User: An arginine on one strand of my target, profilin from Elasmobranchii (sharks and rays), lies against two loops of a nanobody. What does the interface around it look like?

Target: MLDWKEYIASVLQDSAIADIAIVGCTPKNKKIWACRSDGVLGQITSQEVEVIIDKDRKSILQNGITIGGKKYSIIRDNMLLEKNPSMDIRTLGDEGKSICIGRLSKALMFLMGQKGVHGGVVNKKLHDLVDSLNRNGNI

Starting nanobody: EVQLVESGGGLVQAGGSLRLSCAASGSISGADYVGWYRQAPGKQRVVVASIDSRGSIYYSNSVKGRFTISRDNAKNTVYLQMNSLKPEDTAVYYCWLLGPGSEDYWGQGTQVTVSS

Here is the predicted structure of the unmutated complex.
């Protein structure tokens, strides 16, 4: 059995990564499985998860989404792909940080880069992490 | 401070092709993203295609298979080859660059009109 708390602690050793959360995305469970105690991703709500997995992508592409109540613009939306689903989002302004959201079998992985880390780097790290979890059967 | 100037828009019949160019006043090689957005009459600006700093390319579903984004870092230019154009592609097309410090740069836009 994977210990998600220990897993995210290991990911946070990467100096390019500011935050990570694992959040349930099924009708029965949209709770946070693991997050940083002092990070913004710990404030993700079930309603925000519902928006992220909704099949109607048009509204969120035009309006963006919120994560922990904070607004993010959508840069790339591949969440509905069968293979390697993900979504890349970013806050505006000088404190902007990129988030890549990936899909596990029953949860979403949210990976936030440090300020100044390019969104493509965060996306690649996210997909590498998801691929590793898939190979080990831990999702 | 980067200025972006689009060119190549115009009127074309459905099924036709256009190639958009976006000349940047400075280097594009350090950008987080370069890409194209479009704005149809009465609608908001939405992403069409982008290239991230690792060279990974994204297309919106509405243009995938028909449009090709590319870049020439030596010329600081981004291109959008648009094939099999449809009336639904009618919009003002904007070049967009997201700098490494989260600063956005937008071109003035170029009109693309696809007649049926």
């Amino acid at each position: 059995m994977l210990d998600w708390k220990e897993y995210i602690a290991s990911v946070l050793q990467d100096s390019a990564i500011a935050d990570i959360a694992i959040v349930g995305c099924t009708p029965k469970n949209k709770k946070i499985w693991a997050c940083r105690s002092d990070g913004v991703l710990g404030q993700i709500t079930s309603q925000e998860v519902e928006v992220i997995i909704d099949k109607d992508r048009k509204s969120i592409l035009q309006n963006g989404i919120t994560i922990g109540g904070k607004k993010y613009s959508i840069i790339r939306d591949n969440m509905l792909l069968e293979k390697n689903p993900s979504m890349d989002i970013r806050t505006l302004g000088d404190e902007g940080k990129s988030i890549c959201i990936g899909r596990l079998s029953k949860a979403l992985m949210f990976l936030m880069g440090q300020k100044g880390v390019h969104g493509g780097v965060v996306n690649k790290k996210l997909h590498d992490l998801v691929d590793s979890l898939n190979r080990n059967g831990n999702i | 401070e980067v200025q972006l100037v689009e060119s190549g828009g115009g009127l074309v019949q459905a099924g036709g092709s256009l190639r958009l160019s976006c000349a940047a006043s400075g280097s594009i090689s350090g950008a987080d993203y370069v890409g194209w957005y479009r704005q149809a009459p009465g609608k908001q600006r939405v992403v069409v295609a982008s290239i991230d700093s690792r060279g990974s390319i994204y297309y919106s579903n509405s243009v995938k298979g028909r449009f090709t984004i590319s870049r020439d870092n030596a010329k600081n230019t981004v291109y959008l080859q648009m094939n099999s154009l449809k009336p639904e592609d009618t919009a003002v097309y904007y070049c967009w660059l997201l700098g490494p410090g989260s600063e956005d740069y937008w071109g003035q836009g170029t009109q693309v009109t696809v007649s049926s």

Model: That is R76, numbering sequentially along each chain rather than by an antibody scheme. All structures and effects on binding here are computed predictions, not laboratory measurements.

The binder's D52, in CDR2, forms a salt bridge with R76, while its Y33 in CDR1 and Y58 in CDR2 lie against the same arginine. Binder D32 and S53 meet target H118. From CDR3, W96 rests on target I75, and L98 and S102 reach target R90. This design is our first baseline.

User: Weaker or stronger: the binder with Y33I+S53Q?

Model: Much weaker, by prediction. In the baseline, Y33 contacts target I75, R76 and G119, and S53 hydrogen-bonds to target H118. The variant has no reliable pose, so its new contacts are unknown. Losing the ring or lengthening the serine could each spoil the fit.

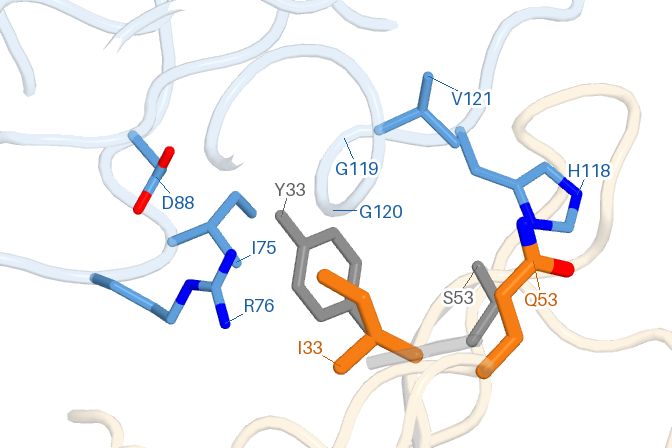
Y33I+S53Q overlaid on the baseline pose near target I75, R76 and H118, with old side chains gray, new ones orange and target residues blue. Each close-up shows one of several predicted models, with close polar atoms joined by dashes; the text counts only contacts that most of the models share.

User: Should Y33I+Y58D go into affinity maturation?

Model: No; it is predicted to undermine binding severely. Both tyrosines beside target R76 are gone, and the binder cannot be placed with confidence. Y58 also touches target D77, so an aspartate there may meet charge repulsion.

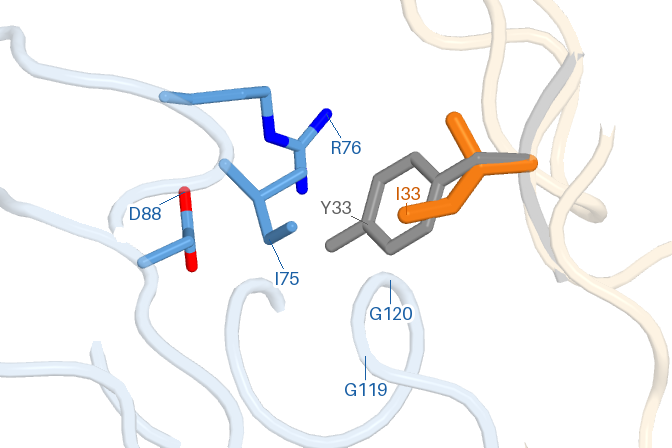
Y33I overlaid near target I75, R76 and G119.

User: Where does D52R+G101L stand relative to the baseline?

Model: Far behind in predicted binding, with no dependable pose. D52R replaces the salt-bridge partner of target R76 with another positive charge, a plausible cause. Binder G101 has no steady target contact, but leucine could alter its loop, so neither change is cleared.

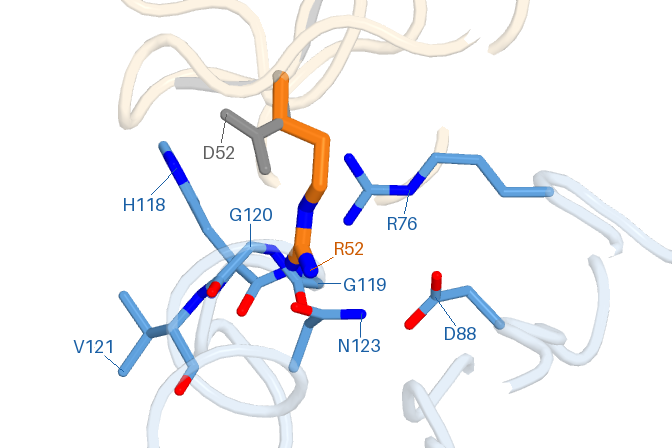
D52R overlaid near target R76 and G120.

User: Does Y33D+S102R bind more tightly or more loosely?

Model: Far more loosely, the model suggests, and its position is uncertain. Aspartate brings a charge to where the ring covers the target's hydrophobic I75. Arginine replaces a serine that hydrogen-bonds to target R90, potentially setting like charges together.

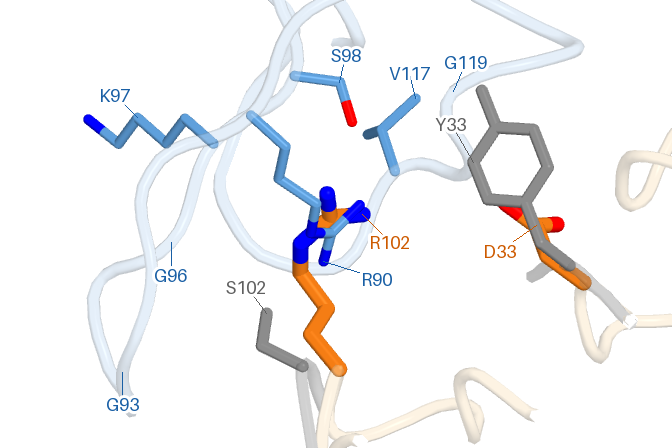
Y33D+S102R overlaid near target R90 and G119.

User: Is the binder weaker or stronger with Y33D+S56Q?

Model: Much weaker in the prediction, again without a trustworthy pose. Binder S56 only grazes target R76, so losing the Y33 ring is the likelier cause, although this step does not separate the changes.

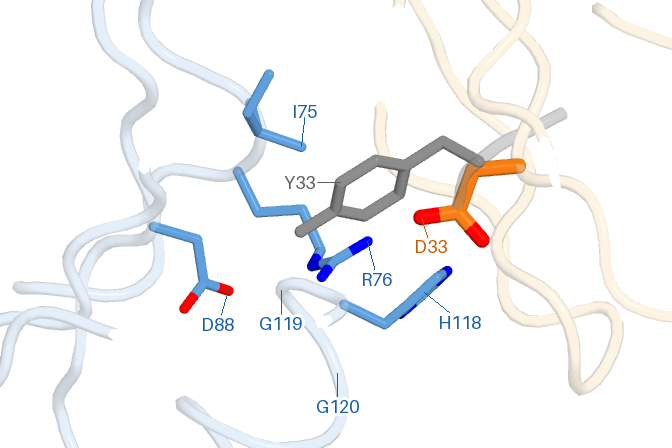
Y33D with target I75, R76 and G119.

User: Does Y58K+S102N belong in the maturation round?

Model: No; computed binding drops sharply, and no clear pose emerges. Lysine lacks the flat face that Y58 presents to target R76, D77 and N78, and the arginine may repel it. Whether N102 keeps the serine's hydrogen bond to target R90 cannot be seen here.

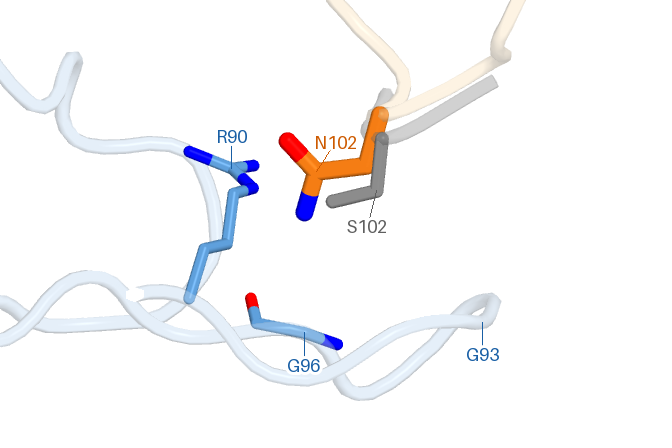
S102N overlaid near target R90 and G93.

User: How does Y33F+S56N compare with the baseline?

Model: About level in predicted binding, so the baseline stays. F33 keeps the tyrosine's contacts with target I75, R76 and G119, suggesting that the ring suffices in this setting. N56, like serine, only brushes R76. Binder D32 gains a hydrogen bond to the backbone of target G120, without evident benefit.

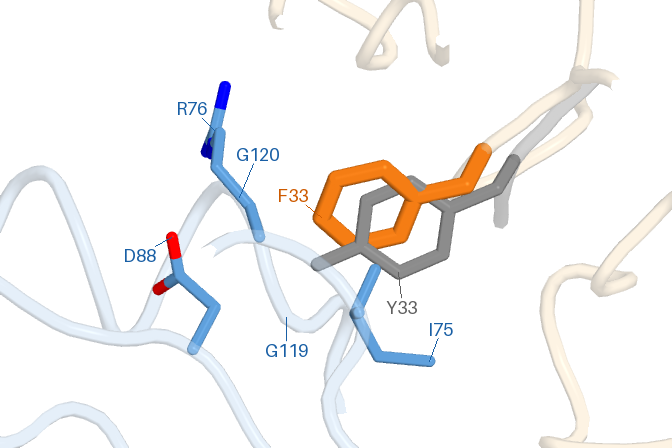
Y33F with target I75, R76 and G119.

User: Is binding tighter or looser with Y58F+G101S?

Model: Tighter, by prediction, and this becomes the baseline. F58 stays against target R76 and D77 but trades N78 for L61, a suitable neighbor for a nonpolar ring. S101 lightly touches target G116, where glycine has no steady partner.

Elsewhere, binder D32 and S50 gain hydrogen bonds to the backbones of target G120 and I75, respectively. Target H118 bonds to the backbone of binder P100 instead of to S53. Either change could drive this adjustment.

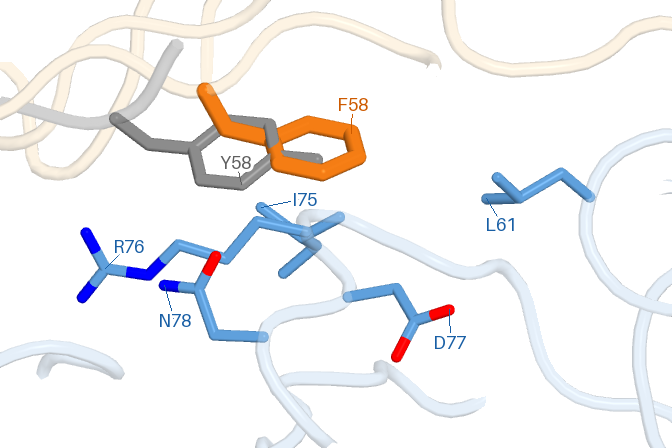
Y58F with target L61, R76, D77 and N78.

User: Weaker or stronger with Y33T+P100S?

Model: Much weaker, as modelled, with no settled pose. In this baseline Y33 lies against target I75 and R76 and hydrogen-bonds to the arginine, a reach threonine probably lacks. Replacing proline may also loosen the backbone that bonds to target H118.

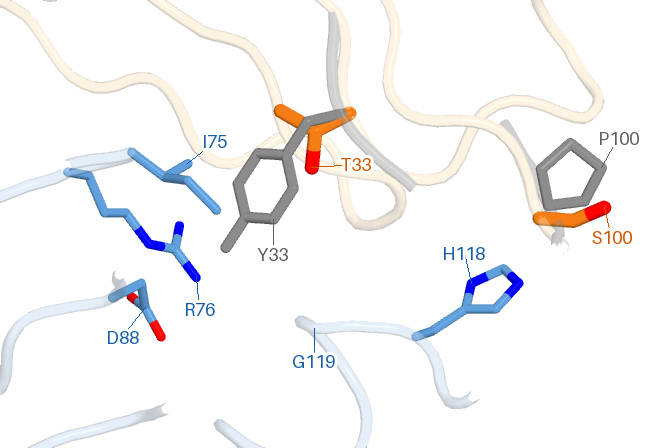
Y33T+P100S overlaid near target I75, R76 and H118.

User: Should S50N+F58Y be carried into maturation?

Model: Yes; it is predicted to boost binding and becomes the baseline. N50 keeps the serine's hydrogen bond to the target's I75 backbone and adds one to R76, as an amide can both donate and accept. The restored Y58 exchanges target L61 for N78 and hydrogen-bonds to the D77 backbone.

Binder S53 regains its bond to H118, the S56 backbone bonds to R76, and Q44 meets target Q62. The hydrogen bonds from binder D32 to G120, Y33 to R76 and P100 to H118 are lost. A better polar fit along the R76 strand may outweigh those losses.

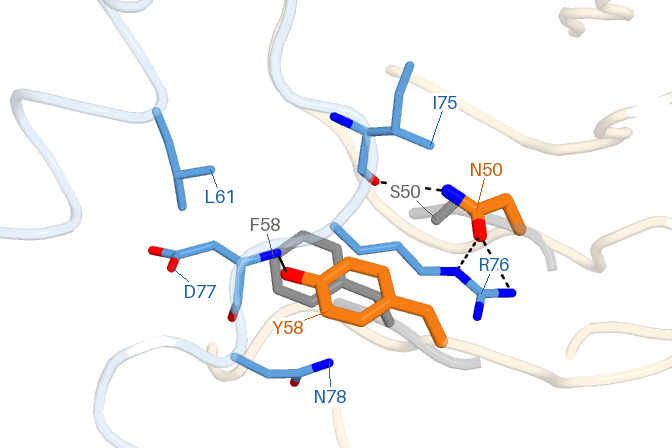
S50N+F58Y with target I75, R76, D77 and N78.

User: Where does D52N+R54Y stand against that baseline?

Model: Ahead in predicted binding, so both changes carry forward. N52 still lies against target R76, though the salt bridge is gone. Y54 covers target G120 and V121, whereas R54 reaches only G120. Binder P100 recovers its backbone bond to H118, and Q44 leaves Q62.

Glycine leaves the helix surface open, and with valine next door it plausibly suits a ring. The changes are not separated, but the salt bridge is evidently dispensable in this combination.

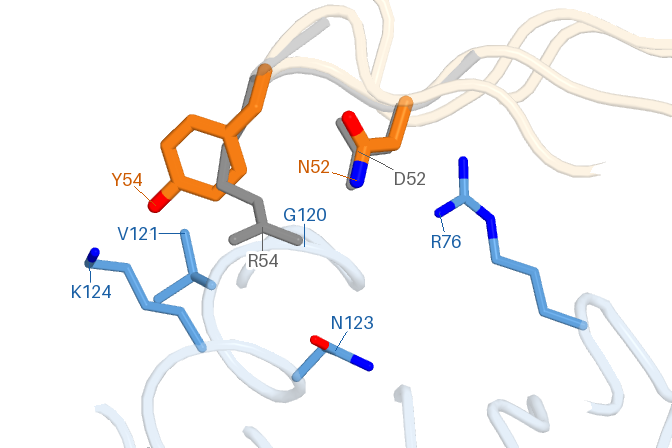
D52N+R54Y with target R76, G120 and V121.

User: Does A31S+W96L hold the target more tightly or more loosely?

Model: Far more loosely, by prediction, with no reliable placement. Binder A31 only skims target H118, while W96 rests on I75. Leucine is also hydrophobic but may be too small to fill the tryptophan's space.

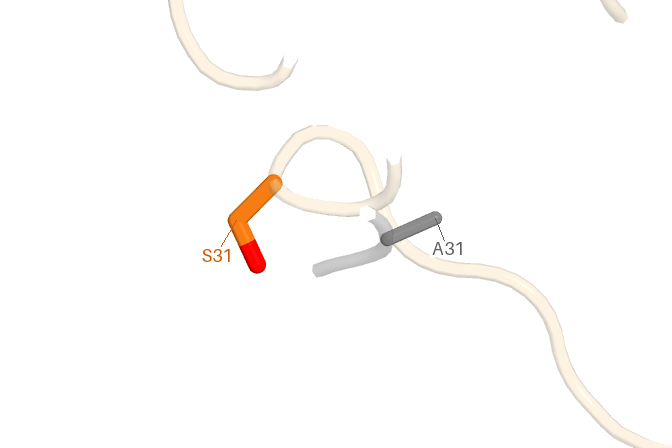
A31S overlaid on the baseline pose, with no target residue close enough to draw.

User: Weaker or stronger: D32T+Y33F?

Model: Much weaker in the model. T32 still touches target H118 but lacks the aspartate's hydrogen bond to the G119 backbone. F33 contacts I75 and R76 rather than I75 and G119. Binder S53 loses its packing and P100 its bond with H118, and Y54 leaves V121, although Q44 picks up target N63.

Since F33 is tolerated in an earlier baseline, D32T is the stronger suspect, perhaps releasing this whole edge of the interface. The surroundings now differ, however, so F33 may contribute.

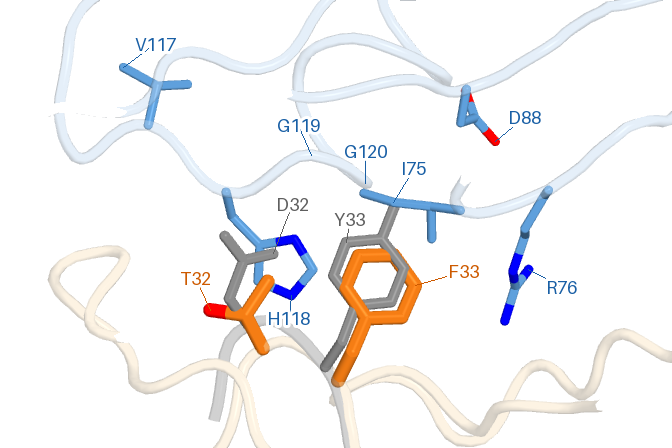
D32T+Y33F with target I75, R76, H118 and G119.

User: Should the maturation round include S53N+Y54R?

Model: No; it is expected to weaken binding greatly. N53 preserves the serine's hydrogen bond and packing with target H118. R54, though, finds no steady partner in place of G120 and V121, and binder Y33 slips off G119. This points to the ring at 54 as valuable here, even though earlier baselines manage with arginine.

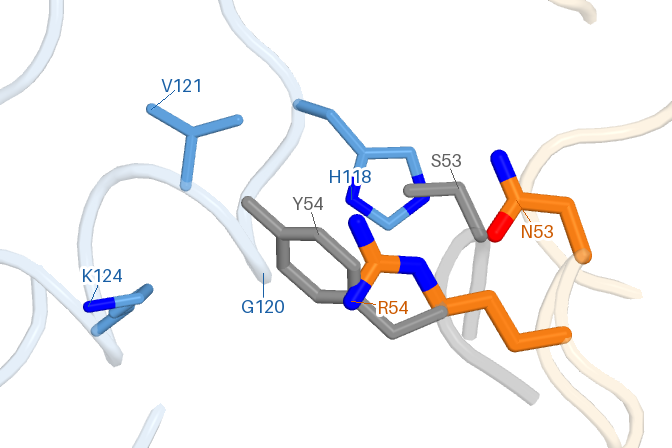
S53N+Y54R with target H118, G120 and V121.

User: Where does A31L+S56D fall relative to the baseline?

Model: Far behind in computed binding. S56 now hydrogen-bonds to target R76 through both backbone and side chain, while A31 hardly meets H118. Aspartate might seem a natural partner for arginine, but it may not fit the serine's geometry, or leucine may crowd CDR1. With no credible pose, the contacts cannot settle it.

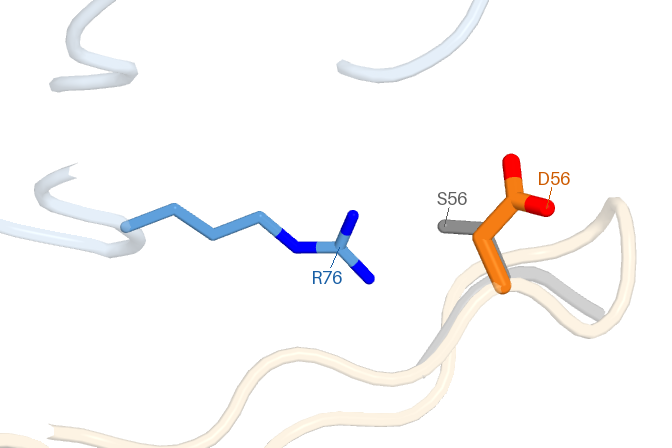
S56D overlaid near target R76.

User: Tighter or looser with Y58W+S102N?

Model: Neither; it is predicted to bind about as well, and the baseline stays. W58 keeps a ring against target R76 and D77, hydrogen-bonding to N78 instead of the D77 backbone. N102 retains the backbone bond to target R90 and adds a bond to the G116 backbone. An extra hydrogen bond need not help, perhaps because it replaces one with water.

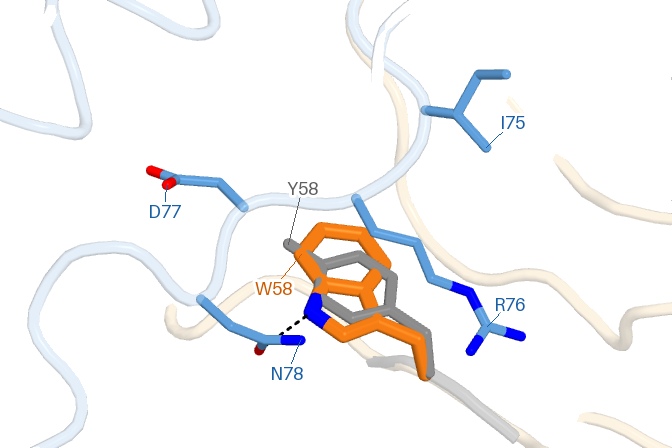
Y58W with target R76, D77 and N78.

User: Does Y33I+Y54R make the binder weaker or stronger?

Model: Much weaker, according to the prediction. Y33's packing against target I75 and G119 gives way to faint contact with I75 and R76. R54 merely grazes target K124, where tyrosine covers G120 and V121. Binder S53 also loses its packing with H118, and D104 its salt bridge with R90, suggesting that the disturbance spreads across the interface.

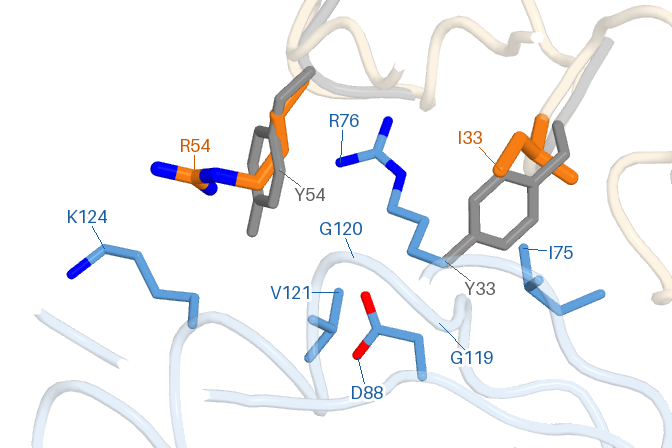
Y33I+Y54R with target I75, R76, G120, V121 and K124.

User: Should Y54H+D104Y go forward for maturation?

Model: No; modelled binding falls steeply, leaving the pose unresolved. Tyrosine cannot reproduce D104's salt bridge to target R90, and histidine offers G120 and V121 a smaller, more polar ring than Y54 does. Either could be responsible.

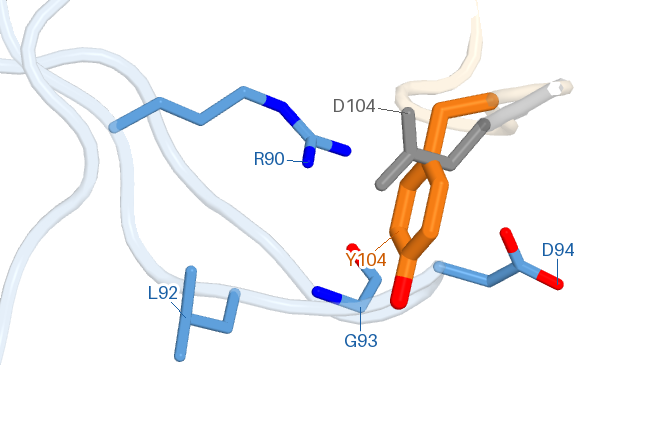
D104Y overlaid near target R90, G93 and D94.

User: Which design is best overall?

Model: The one carrying S50N+D52N+R54Y+G101S, with position 58 back to tyrosine. It is predicted to bind far better than the start, and its interface is modelled with confidence.

Final nanobody: EVQLVESGGGLVQAGGSLRLSCAASGSISGADYVGWYRQAPGKQRVVVANINSYGSIYYSNSVKGRFTISRDNAKNTVYLQMNSLKPEDTAVYYCWLLGPSSEDYWGQGTQVTVSS

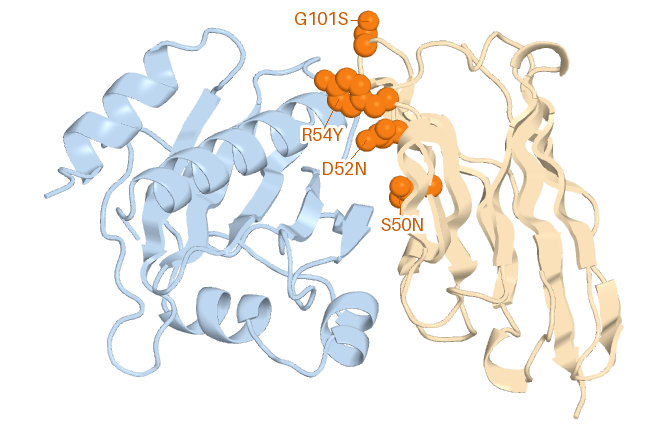
The whole final complex, with the target pale blue, the binder pale orange and side chains that differ from the start as orange spheres.

User: What does this target want from a binder?

Model: The predictions favor aromatic rings at binder positions 33, 54 and 58, lying respectively against target I75 and G119, G120 and V121, and R76 through N78. Tyrosine serves at all three, and 58 also accommodates phenylalanine or tryptophan. Around target R76, they favor the neutral polar side chains N50, N52 and S56.

They also favor keeping binder D32 and S53 at the target's H118 loop, W96 on I75, and L98 and the acidic D104 beside R90. The framework adds contacts, with binder Y37, K43, V46 and V47 along target L61, Q62, I74 and I75, but no step probes these.

Because the changes come in pairs, lessons about single positions remain inferences. With that limit, the predictions argue against non-aromatic residues at 33 or 58, new positive charges facing R76 or R90, and giving up the binder's D32, Y54, W96 or D104.